The binder covers a surface made of exposed aromatic side chains, several loops and a short helix bearing acidic residues. This surface belongs to the target, a YopX protein domain-containing protein from Thermanaerosceptrum fracticalcis. Every structure and every verdict on binding here is computed rather than measured.

Target sequence: MSEFNWSVSVLTKTSKKTRSNGRGGRIREIEFRGKRKDNGEWVYGYYYKDVEGTSILYLRPDGSLDRKKVIPKTVGQYIGLKDRHKKKIYKGDIIKVYDFLAIVEDDHITQMGNIKDFCFSFDTMAEIEKEIEIIGNIYENPELLNTAL

Starting design, a 73-residue minibinder with three helices: SEEERKEMIKELKKAAEEVREILEHEELSKEKRRQYIIALLSVYELLDPIEDGFDAVEEFKELMKKVKELKKQ

Modelled complex:
């Protein structure tokens, strides 16, 4: 019976069609994060890559430029949305959306779960920002990837 | 048609409001609550392409039918 699959098929096709078209008015600052190679802490700023590797660049309070080398796979962009606690949501975050967990990807979220994954655009997530809560990320909380039940 | 498209948008917005109200105020089984949440997000996913003029009449009909069935249970 196909009743359980109607939403997955429809949502997947529709979300791919609508990903490039925002609802207007939303201003998105460009910001990335990455985990520092030297201490594992998050650093926030602009993506920079050279012959020595991947870094995040930012300005110190005194206006001088600083750079921290980061683990390339942990680099993720701010998606332009904040959770219910006003914390910025980045690629790689694990979020709770109402009652389900999801992974934040480059331009959509993917519901973690059951038989089939659902994809929802960031424009859809903007409609329900106050129902979103960051609970971790795939780099620090890999155990959450196994809690689909 | 333009009139048909405007009507679909109106019905989608009304459905979103109704489903949000149900999620906030009604006691629901775990499975029924999950279905309402998916339906709500589906409604928001359809608004953008329909507002942009894409043909999604069949997706609209299927979604409205599902919402109606959920409310009857």
């Amino acid at each position: 019976m196909s009743e359980f699959n109607w939403s997955v098929s429809v949502l997947t096709k529709t979300s791919k069609k609508t990903r490039s078209n925002g609802r207007g008015g939303r201003i998105r600052e460009i910001e990335f994060r990455g985990k520092r190679k030297d201490n594992g802490e998050w650093v926030y700023g602009y993506y920079y890559k050279d012959v020595e590797g991947t870094s995040i660049l930012y300005l110190r309070p005194d206006g001088s430029l600083d750079r921290k080398k980061v683990i390339p796979k942990t680099v993720g962009q701010y998606i332009g949305l904040k959770d219910r606690h006003k914390k910025k949501i980045y690629k790689g975050d694990i979020i709770k959306v109402y009652d389900f967990l999801a992974i934040v990807e480059d331009d959509h979220i993917t519901q973690m779960g059951n038989i089939k994954d659902f994809c929802f655009s960031f424009d859809t997530m903007a409609e329900i920002e106050k129902e979103i809560e960051i609970i971790g990320n795939i780099y620090e909380n890999p155990e959450l990837l196994n809690t689909a039940l | 048609s333009e009139e048909e498209r405007k009507e679909m948008i109106k019905e989608l917005k009304k459905a979103a409001e109704e489903v949000r109200e149900i999620l906030e105020h009604e006691e629901l089984s775990k499975e029924k609550r999950r279905q309402y949440i998916i339906a709500l997000l589906s409604v928001y996913e359809l608004l953008d392409p329909i507002e942009d003029g894409f043909d999604a009449v069949e997706e609209f009909k299927e979604l409205m039918k599902k919402v109606k069935e959920l409310k009857k249970q």

The first variant makes the replacements Y44F and L47T in the binder's helix 2 and L63R in helix 3. Y44 lies against target T124, E127 and I128, L47 has no steady partner, and L63 touches target W6. The variant comes out far behind the starting design in the prediction, with no reliable bound arrangement. Losing the tyrosine hydroxyl or putting a charge beside W6 could be responsible.

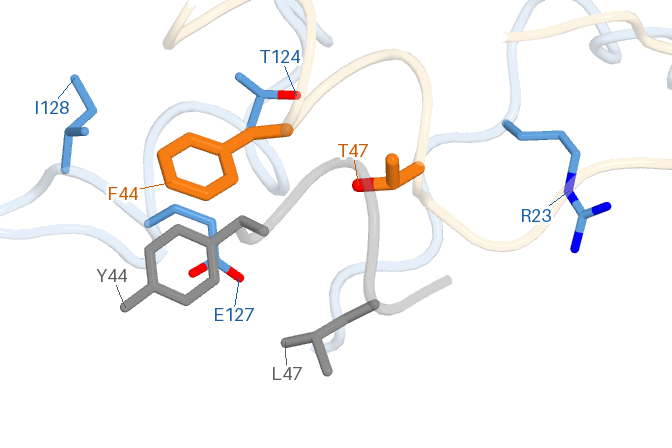
Y44F and L47T near target T124, E127 and I128, with old side chains gray, new ones orange and target residues blue. Each close-up shows one of several predicted models, with close polar atoms joined by dashes; the discussion ignores those that don't recur across predictions.

Next come R20L, E45M and D48S. R20, in helix 1, hydrogen-bonds to the backbone of target E127. In helix 2, E45 hydrogen-bonds to target S121 and T124, while D48 touches target T18 and sits near the like-charged D123. The prediction puts this variant far behind and cannot place it with confidence. Methionine cannot reproduce the glutamate's hydrogen bonds, a plausible cause, though the other replacements may contribute.

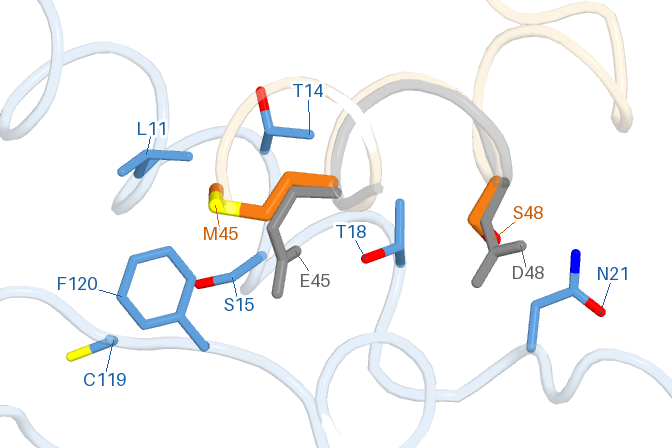
E45M and D48S, overlaid on the earlier pose, near target L11, T18 and F120.

E45Y alone changes that same glutamate, which also rests against target L11, S15 and F120. It comes out far behind the starting design. No dependable pose emerges, suggesting that a bulky phenol cannot stand in for a carboxylate that bonds to both the backbone and the hydroxyls of the target.

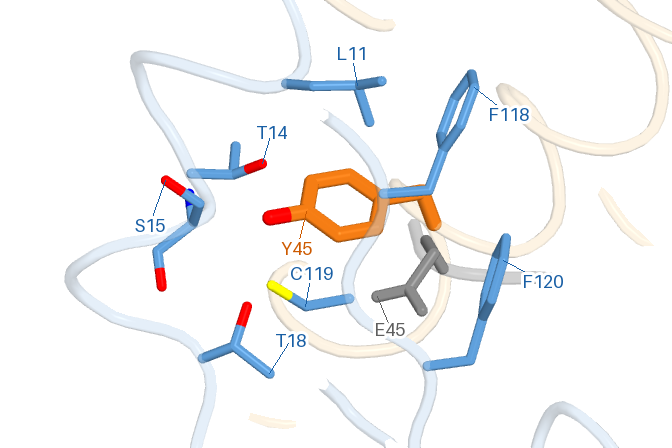
E45Y with target L11, S15, F118 and F120.

S42F puts a ring in place of a small helix 2 serine that touches target L11. This variant comes out ahead in the prediction and becomes the best design so far. F42 keeps L11 and reaches target F118 and F120, while binder R34 gains contact with target I115. The ring probably fills hydrophobic space that serine leaves open.

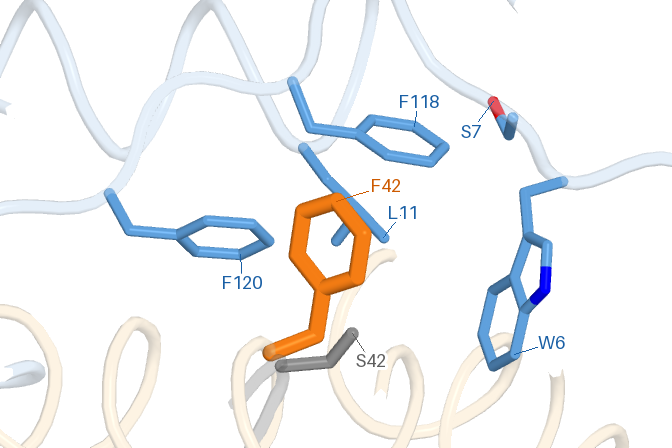
S42F among target W6, L11, F118 and F120.

With F42 in place, the next variant adds R34N, A39G and K66Q. In helix 2, R34 contacts target F100 and I115, and A39 contacts target W6. In helix 3, K66 touches W6 and hydrogen-bonds to the backbone of target S2. The combination comes out ahead, and all three replacements are carried forward.

N34 and G39 only graze the target, but Q66 lies against target F4, W6 and S7 and bonds to the S7 backbone. Binder Q35 gains hydrogen bonds to F4 and W6, and binder I38 reaches target F120, although binder D52 loses a salt bridge to target R23. A closer fit to the target's N-terminal loop may explain the gain, which cannot be assigned to one replacement.

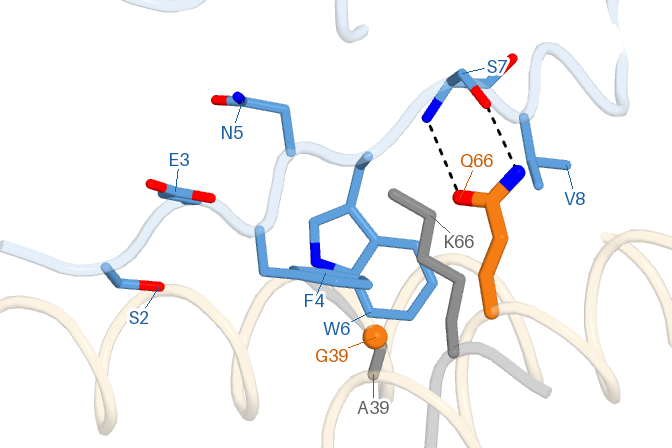
K66Q and A39G beside target S2, F4, W6 and S7.

Y44R, E45K and Q66L then alter the tyrosine lying on the target's short helix, the glutamate bonded to target S121 and T124, and the glutamine bonded to target S7. Against the best design so far, the result is far behind, without a trustworthy pose. Lysine cannot accept hydrogen bonds as glutamate does, and leucine has no polar group for S7, so several losses may add up.

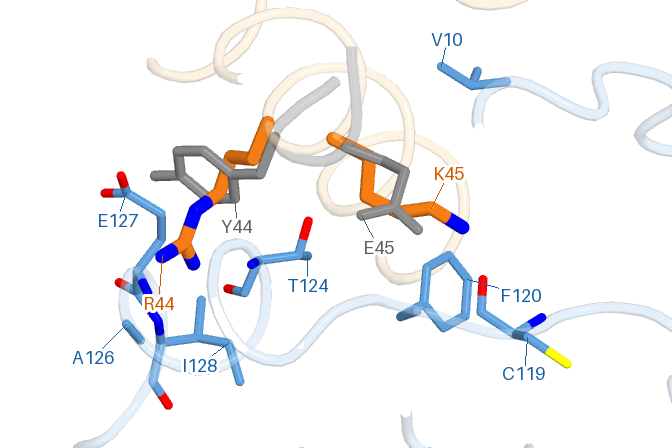
E45K and Y44R, overlaid on the earlier pose, near target F120, T124 and E127.

Q35D shortens and charges a helix 2 residue that hydrogen-bonds to target S2, to the F4 backbone and, through its own backbone, to W6. The prediction has it about level, so Q35 stays. D35 retains only contact with F4, while binder E45 and L46 pick up target S15 and T14, respectively. The glutamine's bonds seem dispensable, or else the new contacts offset them.

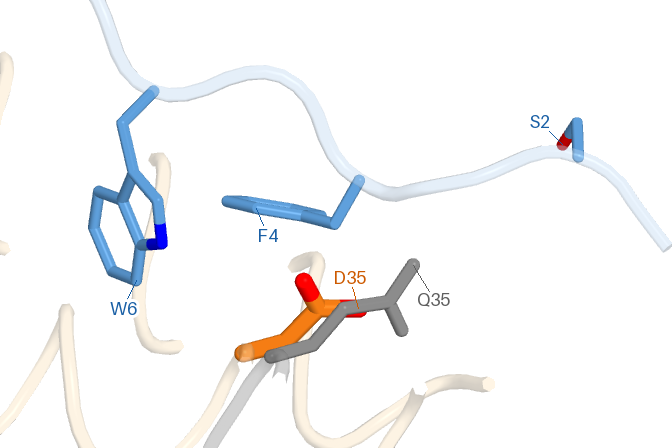
Q35D with target S2, F4 and W6.

L41I moves the branch point of a side chain in the middle of helix 2, where leucine meets target F100, F120, T124 and M125. The variant comes out far behind. I41 touches only target F118 and F120, binder I38 and F42 both lose F120, and binder E59 loses its salt bridge to target K13. Shape apparently matters as well as hydrophobicity: branching next to the backbone may shift how the whole helix sits.

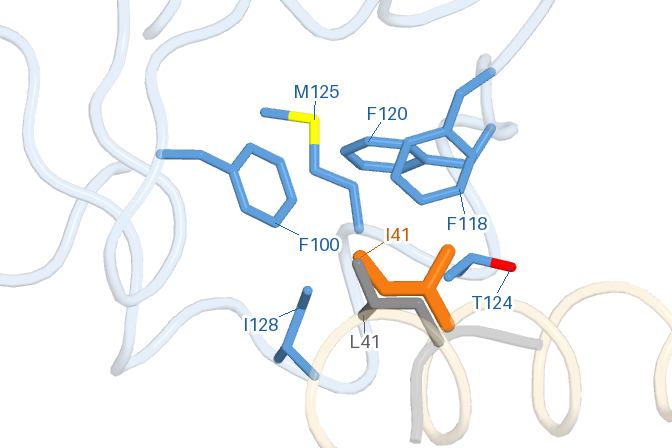
L41I among target F100, F118, F120, T124 and M125.

Another variant combines R20F, D52K and L70E. R20 bonds to the backbone of target E127, D52 in helix 2 now has no steady contact, and L70 in helix 3 covers target F4 and W6. This set falls far behind in the prediction, and its placement is uncertain. A carboxylate against two aromatic rings is a likely cost, though it is not tested alone.

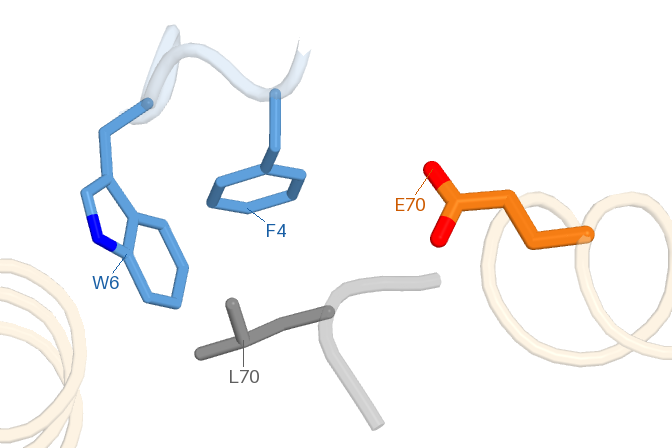
L70E, overlaid on the earlier pose, beside target F4 and W6.

L23I changes a helix 1 leucine that just brushes target Y98. It comes out roughly even and is not kept. I23 sits more fully against Y98, but binder L41 loses target M125 and binder E59 loses its salt bridge, so gains and losses may cancel.

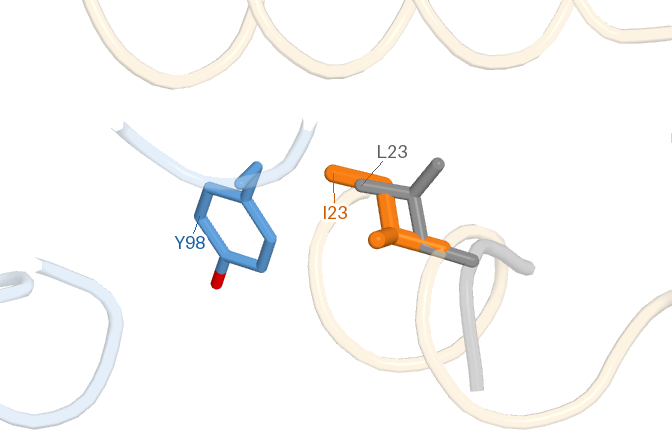
L23I beside target Y98.

Q35I, E59L and L63K arrive together. Q35 bonds to the target's N-terminal loop, while in helix 3, E59 pairs with target K13 and L63 leans on target W6. The prediction leaves the variant far behind, with no settled pose. As with L63R, a charge replaces a leucine next to W6, but the loss of two polar side chains could also matter.

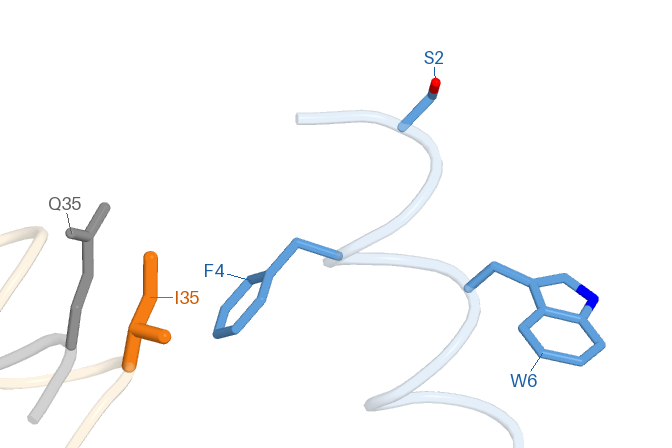
Q35I with target S2, F4 and W6.

E62D shortens a helix 3 acid that scarcely reaches target S7. The two designs come out about level, and E62 stays. D62 touches target V10, which seems to count for little at this edge of the interface.

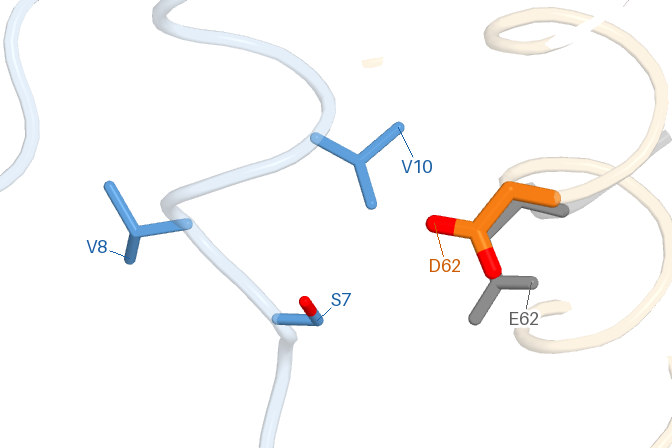
E62D near target S7, V8 and V10.

Y44F and E45F remove polar groups from the pair facing target T124 and its neighbours, while Q73K changes the binder's last residue, in light contact with target S2, E3 and F4. This variant comes out far behind, and no convincing complex is predicted. Given E45Y, losing the glutamate could be explanation enough, leaving the role of the Y44 hydroxyl unresolved.

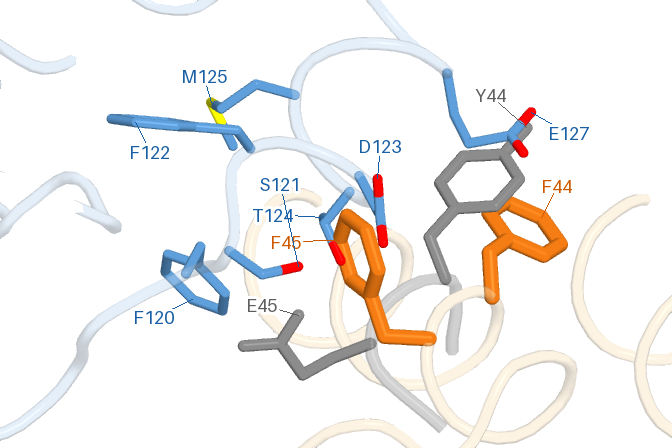
E45F and Y44F, overlaid on the earlier pose, near target F120, S121, T124 and E127.

The next replacements are E31H, Y44A and E69D. E31 in helix 2 skims target M1 and S2, Y44 covers target T124, E127 and I128, and E69 in helix 3 touches target F4. In the prediction they end up far behind, lacking a reliable pose. Stripping the tyrosine ring from the target's helix is the likeliest cause, although the other changes cannot be excluded.

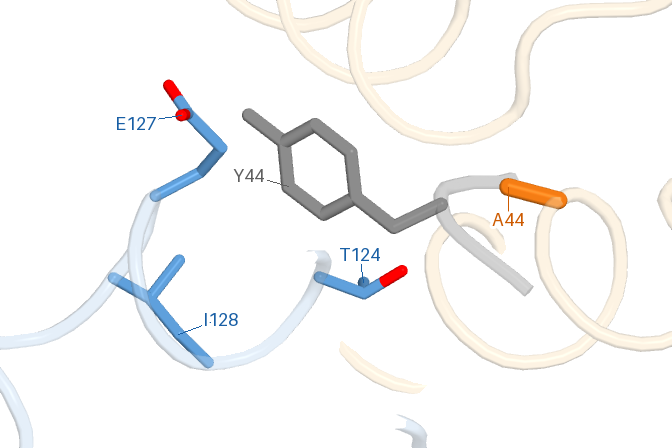
Y44A with target T124, E127 and I128.

L40Y, L41H and F54L change a helix 2 leucine resting on target Y98, its neighbour against target F100 and F120, and a loop residue without steady contact. The variant trails the best design so far by a wide margin and cannot be confidently positioned. Polar histidine probably suits the site of L41 poorly, in keeping with the sensitivity seen with isoleucine.

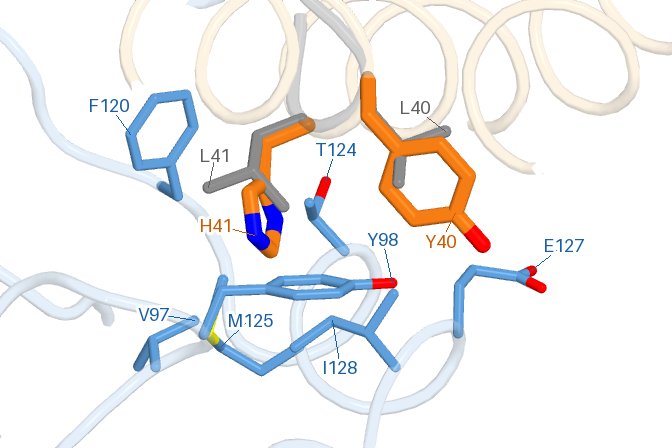
L41H and L40Y, overlaid on the earlier pose, near target Y98, F120, T124 and M125.

R20K, Q35D and I38F follow. R20 bonds to the backbone of target E127, Q35 bonds to the target's N-terminal loop, and I38 in helix 2 touches target W6, F100, F118 and F120. This variant comes out ahead in the prediction, and all three replacements are kept. F38 holds the same aromatic partners and adds target Q111. D35 keeps hydrogen bonds to target S2 and W6, while K20 has no steady contact. Since Q35D alone is about level, better filling of the aromatic cluster by F38 is a reasonable inference, but no variant isolates it.

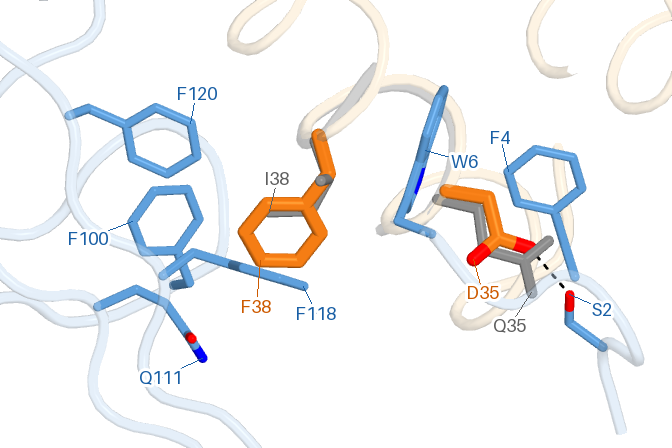
I38F and Q35D among target S2, W6, F100, Q111, F118 and F120.

That variant is the best overall. It carries R20K, R34N, Q35D, I38F, A39G, S42F and K66Q, and comes out far ahead of the starting design, with a confidently predicted interface.

Final design: SEEERKEMIKELKKAAEEVKEILEHEELSKEKRNDYIFGLLFVYELLDPIEDGFDAVEEFKELMKQVKELKKQ

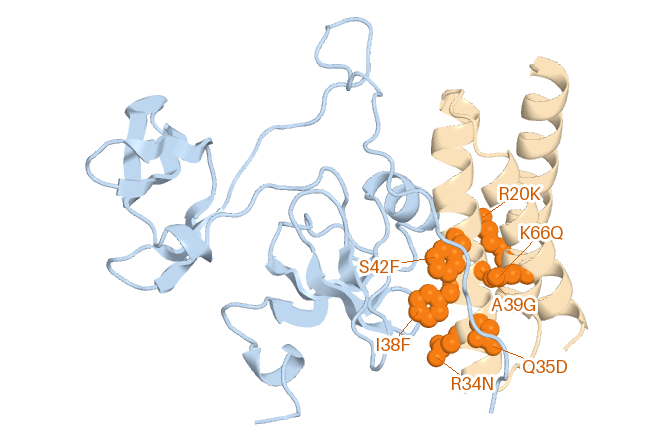
The whole final complex, with the target pale blue, the binder pale orange and side chains that differ from the start as orange spheres.

The predictions favor a binder whose helix 2 presents a large hydrophobic face to this target. Phenylalanines at 38 and 42 meet target W6, F118 and F120, and leucine at 41 fits against target F100, F120, T124 and M125. Beside them, glutamate at 45 supplies hydrogen bonds to target S121 and T124, and tyrosine at 44 covers the target's short helix. Binder L23, I37 and L40 gather around target Y98, and binder R33 pairs with target D99. From helix 3, nonpolar L63, V67 and L70 cover target W6, while Q66 hydrogen-bonds to target S7.

Conservative changes at binder positions 23, 35 and 62 appear tolerated. The clearest things to avoid are replacing E45 and reshaping L41. On the weaker evidence of combined replacements, the predictions also favor keeping Y44 and keeping charge away from positions 63 and 70.